Side-chain changes in a minibinder against a YhcH/YjgK/YiaL family protein

The target, a YhcH/YjgK/YiaL family protein from Enterobacterales: MISGNITHWNKEKPAFHAVFSQVIDYIKNNDLASLATGKYPVIEDKLICIIQSYPTIELSESRPESHVQFIDLQYLIEGEEIIGFSTLSPSSRIVEDNAHANDMIYYDMSTQQDVLTLNAHDFCVFFPGDIHRTRGKVNQPVTIKKAVFKIHLSLLG

The starting binder, a 73-residue helical minibinder: GLTPRQARRLRRLARQPGDEARRRELRRMLRELARAFPSASPAAFRAELEELARGMSGEEAYWLLSAFDEAMQ

Backbone model:
Amino acid sequence: MISGNITHWNKEKPAFHAVFSQVIDYIKNNDLASLATGKYPVIEDKLICIIQSYPTIELSESRPESHVQFIDLQYLIEGEEIIGFSTLSPSSRIVEDNAHANDMIYYDMSTQQDVLTLNAHDFCVFFPGDIHRTRGKVNQPVTIKKAVFKIHLSLLG
Amino acid sequence: GLTPRQARRLRRLARQPGDEARRRELRRMLRELARAFPSASPAAFRAELEELARGMSGEEAYWLLSAFDEAMQ
């Protein structure tokens, strides 16, 4: 898992693979706050921007998940969000494996994780094997707007 | 509001992100339910769907709520 802030991108950029520059350029060159919720292909089926909006909830109510074929870059457009994260280990308990159907693996709700608070312009990168929970409220539920970029592993090389 | 049977069916359809055949069925069901709520605004019904989405992942919640937004267009 990697976290960063788009306003610091020029300093952070050398630490990232070039595909992430395409994502950050898309964020900078498009008014994502004005986009309706939905899917926006950036590179056919290999790089997809998904604009999402919903209220935050208790983080413990969110299903822990991971992916197999895609990297998630999640960029917070509006609001505040707590996320949980952990690395896949032999003790990780899969409760639902939908990898072949929709690239989703779900884990037991008791999965222990570290937490991070996101504000607008923060982003997180979740690689395959990064177990994550999202939509966590900081204090009171707020409606968030975020962009989830699905980055197919083939774009890394 | 939603009956327990309607809620169970919506949960089943919402837990299949990426299944386009199920999404068409989900949109159809949501359109019918929204018409059955003549005194409720679309916003009030959407709030009920947001409550139904508790315990879902972000992608499942997105899948349900975006299907409703499409059905109301």

The site combines target strands carrying I50 to P55 and Y106 with loops carrying R63, E65, M104 and R135. The binder meets it mainly through the end of helix 3, the following loop and the start of helix 4. All structures and binding effects here are model predictions, so experiments might show something different.

Each variant is compared with the parent sequence, meaning the best design so far, and its changes carry forward only if it becomes the new parent. Changes are always in the binder.

The first variant combines D19->E, E50->D, A53->S and L65->F, and predicted affinity increases. On helix 4, binder L65 only grazes target S53 and Y54, whereas the phenylalanine ring rests against target Y54 and P55. On helix 3, the new serine hydrogen-bonds to target R135 through both backbone and side chain, where alanine hardly reached it. Binder D50 keeps the contact with target P55, and position 19 makes no lasting contact. Hydrogen bonds to target N102 and E65 and a salt bridge to target K150 are lost. The ring and hydroxyl plausibly outweigh these losses, though neither is tested alone. This becomes the parent sequence.

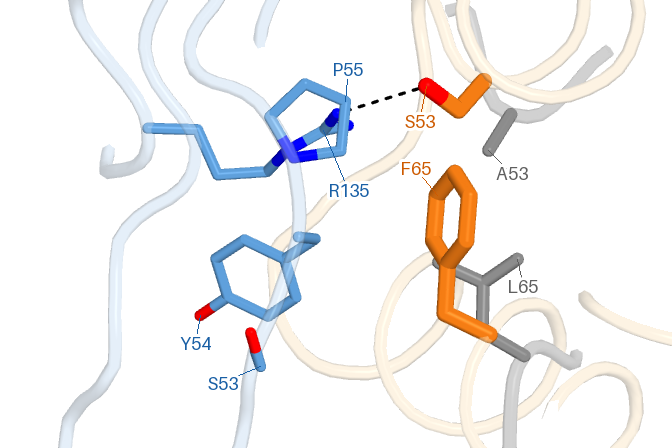
L65->F and A53->S beside target S53, Y54, P55 and R135, with old side chains gray, new ones orange and target residues blue. Here and below, any dashes link polar atoms that lie close in one sampled model; the text counts only contacts that most of the models share.

With D50->E and S57->D, predicted affinity decreases. Either acid at binder position 50 lies against target P55. In the loop, aspartate keeps the serine's hydrogen bond and packing with target Y106, but brings a negative charge near target E65. Binder E59 also loses contact with target M104. Repulsion between the acids is a reasonable suspect, and the parent stays.

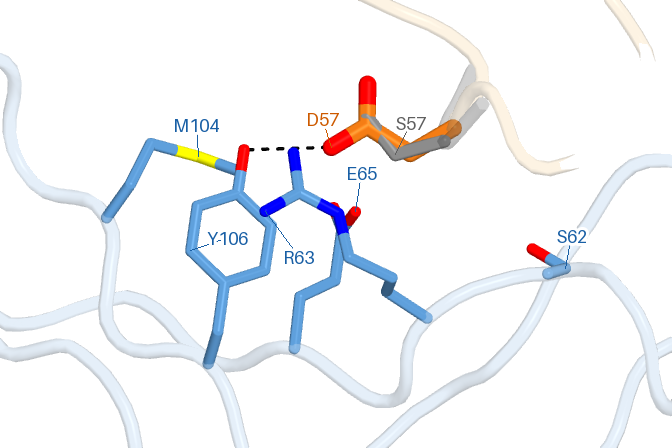
S57->D with target S62, R63, E65, M104 and Y106.

R54->H together with G58->Y is far less likely to bind, by the model, which cannot place the binder reliably. In the parent, loop residue R54 forms a salt bridge with target E61, which a shorter, mostly neutral histidine would struggle to keep. Binder G58, on helix 4, lies near target Q52, Y54, E65, T134 and R135, probably leaving little room for tyrosine.

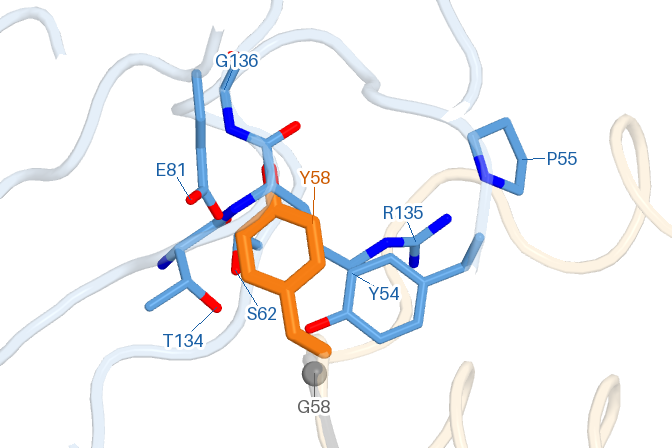
G58->Y laid onto the parent's pose, near target Y54, P55, S62, T134 and R135.

Next come E59->V and S66->V, both on helix 4, and predicted affinity decreases sharply. No trustworthy complex emerges. Binder E59 had been lying against target M104, while binder S66 only brushed target T37. Valine is nonpolar and branches close to the backbone, which suits helices poorly, so either change could be responsible.

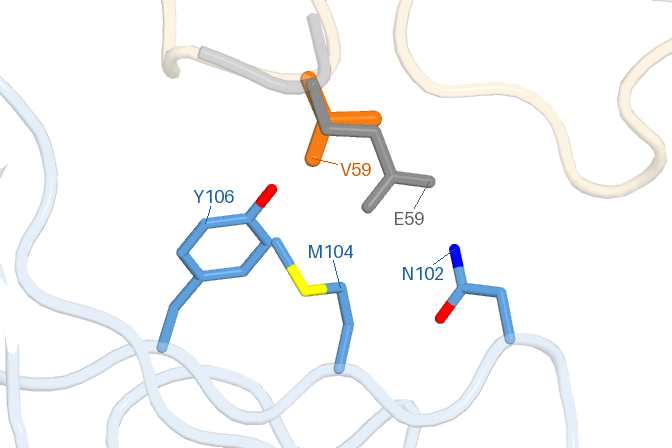
E59->V overlaid on the parent's pose, with target N102, M104 and Y106.

Pairing A61->L with D69->N makes binding much less likely, by the model, and leaves the binder's position uncertain. The methyl group of binder A61 nestles against target Y54 and R135, where leucine may simply be too big. Binder D69, farther along helix 4, has only slight contact with target T37, and asparagine removes its charge while keeping its shape.

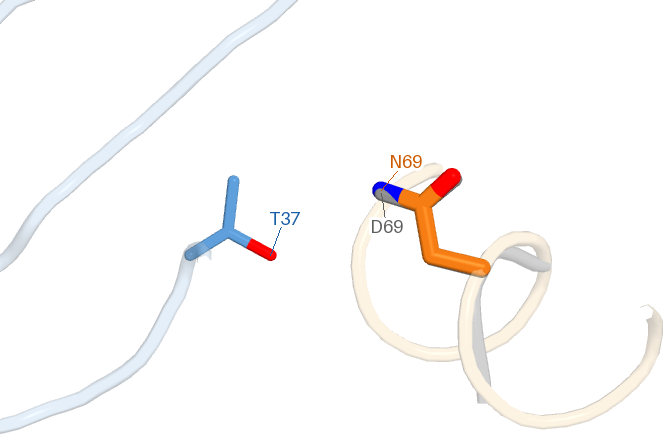
D69->N near target T37, superimposed on the parent's pose.

For E59->L plus F65->W, there is a large decrease in predicted affinity. Leucine might seem a natural partner for target M104, but it removes a charge from binder position 59. Tryptophan asks for more space than the phenylalanine that fits against target Y54 and P55. With no dependable bound structure, these explanations cannot be separated.

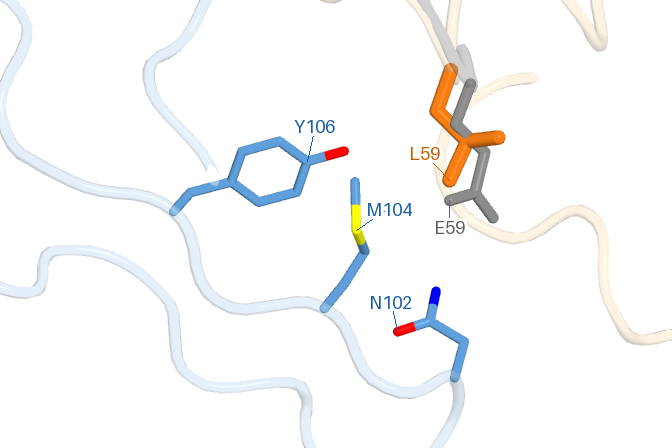
E59->L set onto the parent's pose beside target N102, M104 and Y106.

The variant with S57->G and A61->D is much less likely to bind, by the model, and its placement is unresolved. Glycine removes the side chain through which binder S57 meets target Y106, and may loosen the loop. Aspartate at binder position 61 could in principle pair with target R135, but it probably forces a charge into a snug spot beside target Y54.

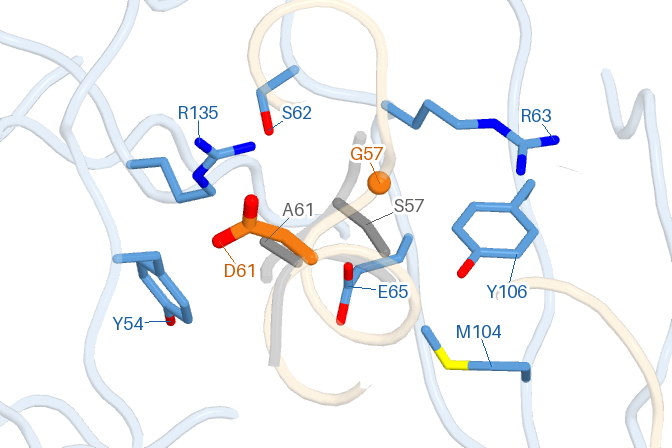
S57->G and A61->D on the parent's pose, with target Y54, R63, E65, Y106 and R135.

R15->M and A67->G come together, and predicted affinity increases. Binder R15, on helix 1, had held a positive charge near target R63. Methionine is neutral and only skims that residue, so relief of repulsion is a plausible explanation. Position 67 has no persistent target contact before or after. New hydrogen bonds also join binder R46 to target T143 and binder E59 to target N102. Both changes enter the parent sequence.

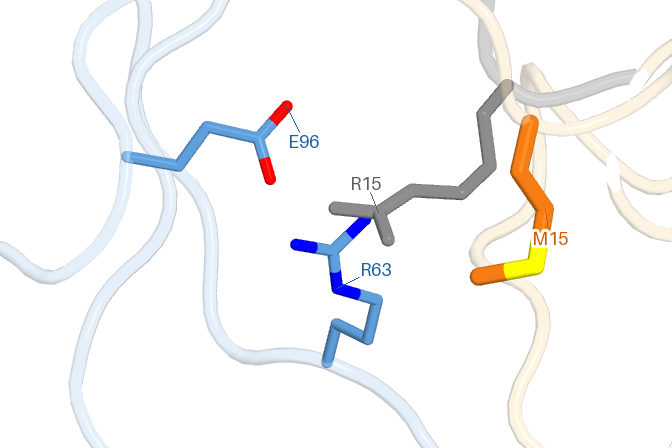
R15->M with target R63 and E96.

With S53->E and E60->F, the model finds the binder far less likely to bind. It gives no reliable arrangement for the pair. Binder S53 loses the compact hydroxyl that bonds to target R135, and glutamate may be too long despite its complementary charge. On helix 4, binder E60 forms a salt bridge with target R63 that phenylalanine cannot make.

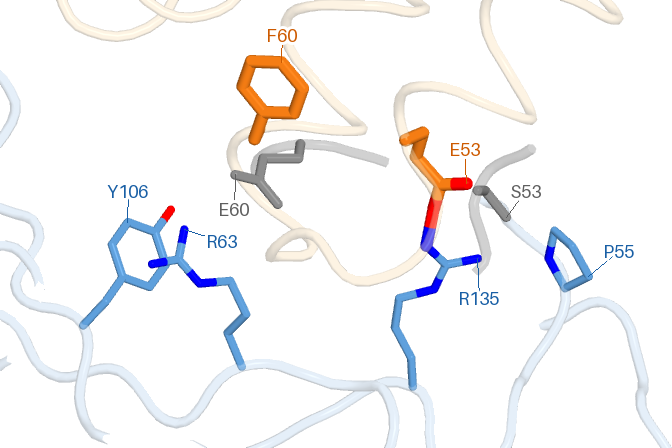
S53->E and E60->F with target P55, R63, Y106 and R135.

Predicted affinity decreases steeply for S57->F with E60->Q, and the docking is uncertain. Phenylalanine puts a bulky ring where binder S57 hydrogen-bonds to target Y106. Glutamine keeps the shape of binder E60 but lacks the charge for pairing with target R63. The charge may be what matters, although the ring could explain the result by itself.

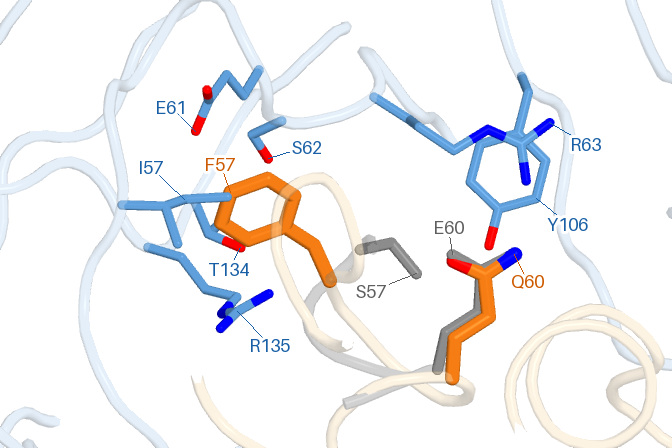
S57->F and E60->Q overlaid on the parent's pose, near target E61, S62, R63, Y106 and R135.

Combining E60->L and F65->A gives a design that is much less likely to bind, by the model. No convincing complex forms. Leucine cannot supply the salt bridge to target R63, and alanine removes the ring covering target Y54 and P55, so the binder presumably loses a polar and a nonpolar anchor at once.

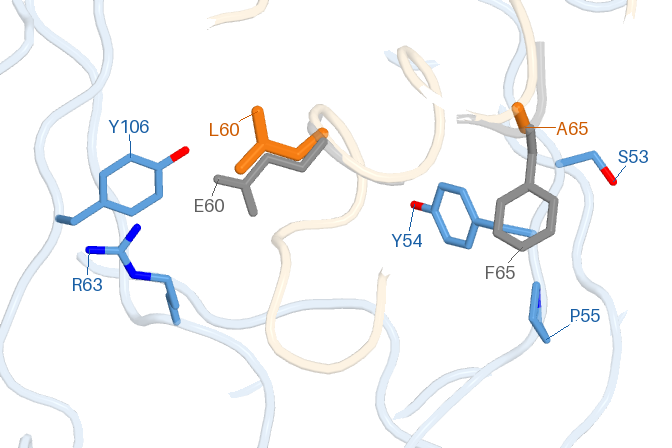
F65->A and E60->L with target S53, Y54, P55, R63 and Y106.

M15->L with E60->K brings a large decrease in predicted affinity. Here the contacts can be read: binder K60 has no salt bridge with target R63 and only glances off target N102 and Y106, while binder L15 has no sustained contact. The hydrogen bond from binder E59 to target N102 disappears, and binder R23 approaches the similarly charged target K39. Since binder M15 made so little contact, the charge reversal is the likelier cause.

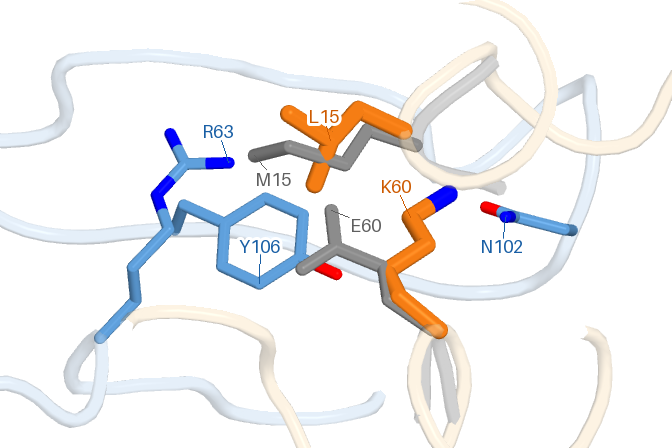
E60->K and M15->L with target R63, N102 and Y106.

A variant carrying E59->L, E60->A, A61->T and W63->R is far less likely to bind, by the model, with no settled position on the target. It removes the acids that reach target N102 and R63, and adds a branched side chain against target Y54 and R135. Binder W63, which lightly touches target K39, becomes a positive residue that could repel it. No single change can be blamed.

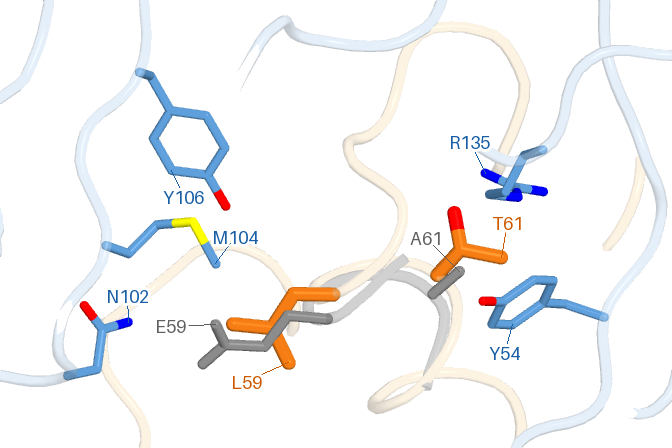
E59->L and A61->T placed on the parent's pose, with target Y54, N102, M104, Y106 and R135.

When G55->S accompanies F65->V, predicted affinity decreases greatly. In the binder loop, serine stays in light contact with target E61 and R63, much as glycine did. Valine only grazes target S53 and Y54, giving up the ring's packing against target Y54 and P55. Binder A61 loses target R135, and the hydrogen bonds to target T143 and N102 go too. Valine seems too small to seat helix 4, although losing a loop glycine could also strain the backbone.

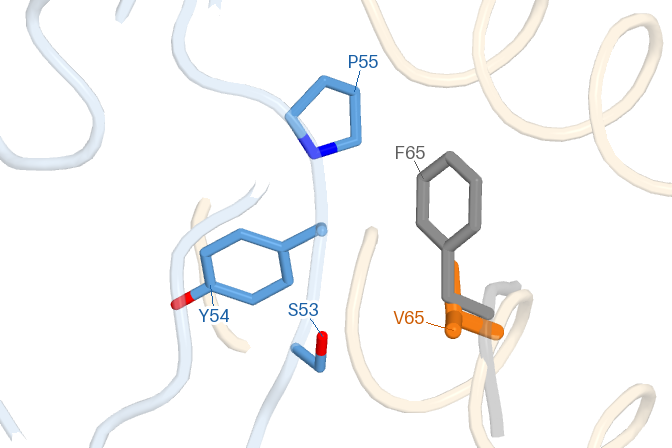
F65->V with target S53, Y54 and P55.

A40->G with E59->D makes binding more likely, by the model. Binder position 40 lies in a loop and makes no regular target contact. The shorter acid at 59 stays against target M104 but gives up the hydrogen bond to target N102. On helix 2, binder E19 gains a salt bridge with target K39, though binder R23 also comes near that positive charge. The bridge may help, but contacts at the changed positions do not explain the gain. This is the new parent sequence.

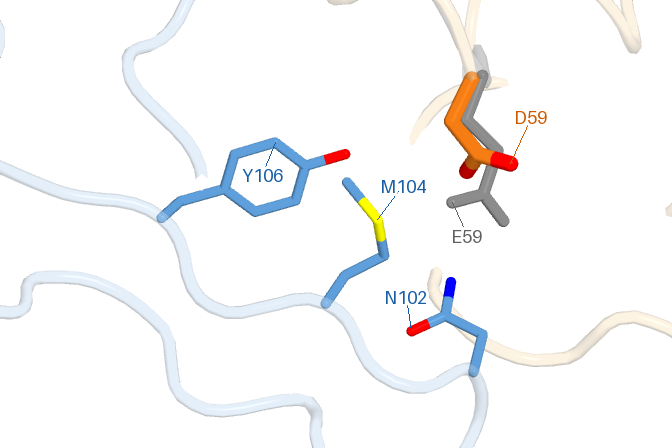
E59->D with target N102, M104 and Y106.

With P17->A and S57->E, predicted affinity decreases by a wide margin. Alanine loses the contact that binder loop residue P17 makes with target N98. Glutamate at 57 still bonds to and lies against target Y106, but both it and binder D59 now sit near the negative target E65. The salt bridge to target K39 is lost as well. As with aspartate at 57, crowding of acids is a likely contributor.

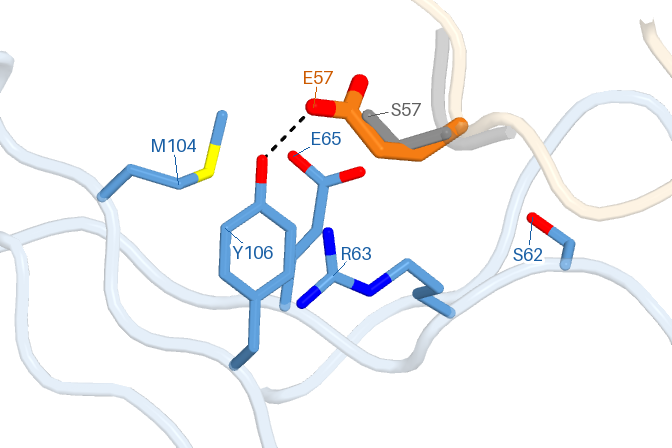
S57->E with target S62, R63, E65, M104 and Y106.

S53->A paired with M56->Q is much less likely to bind, by the model. Both binder positions keep their backbone hydrogen bonds to target R135, but alanine cannot make the serine's side-chain bond. The salt bridge to target K39 and a hydrogen bond from binder D69 to target T37 also vanish. The missing hydroxyl may matter, though replacing the nonpolar methionine could also disturb the binder's loop.

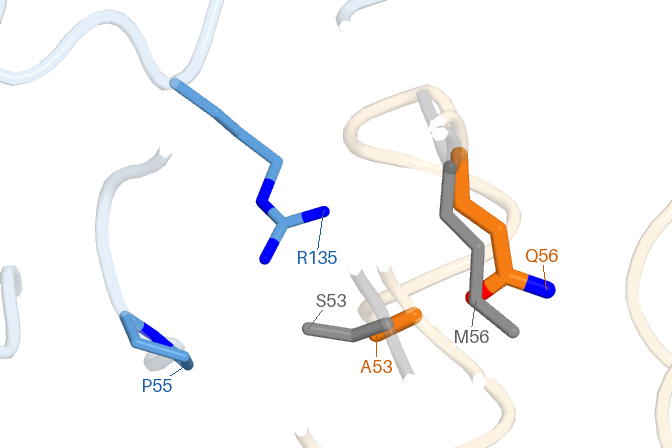
M56->Q and S53->A with target P55 and R135.

The best design overall is the parent established by A40->G and E59->D, which also carries R15->M, D19->E, E50->D, A53->S, L65->F and A67->G. Its predicted affinity is far higher than at the start, and its interface is modelled with confidence.

Its sequence: GLTPRQARRLRRLAMQPGEEARRRELRRMLRELARAFPSGSPAAFRAELDELSRGMSGDEAYWLFSGFDEAMQ

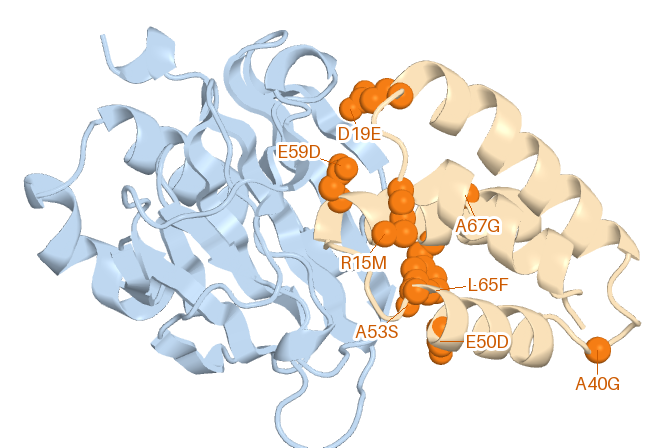
The whole final complex, with the target pale blue, the binder pale orange and side chains that differ from the start as orange spheres.

For this target, the predictions favor a closely fitted stretch from binder position 53 to 65. Small residues suit the tight spots: serine at 53 for target R135, serine at 57 for target Y106, glycine at 58, and alanine at 61 against target Y54 and R135. Phenylalanine at 65 covers target Y54 and P55, while binder Y62, never varied, lies across target G38, K39, I50 and Q52. The favored charges are arginine at 54 for target E61, glutamate at 60 for target R63, an acid at 59 beside target M104 and, at the edge, glutamate at 19 for target K39.

The predictions argue against an acid at 57 near target E65, positive residues facing target R63, nonpolar replacements at 59, extra bulk at 58 or 61, and much smaller or larger side chains at 65. Because every variant combines changes, each of these preferences remains an inference.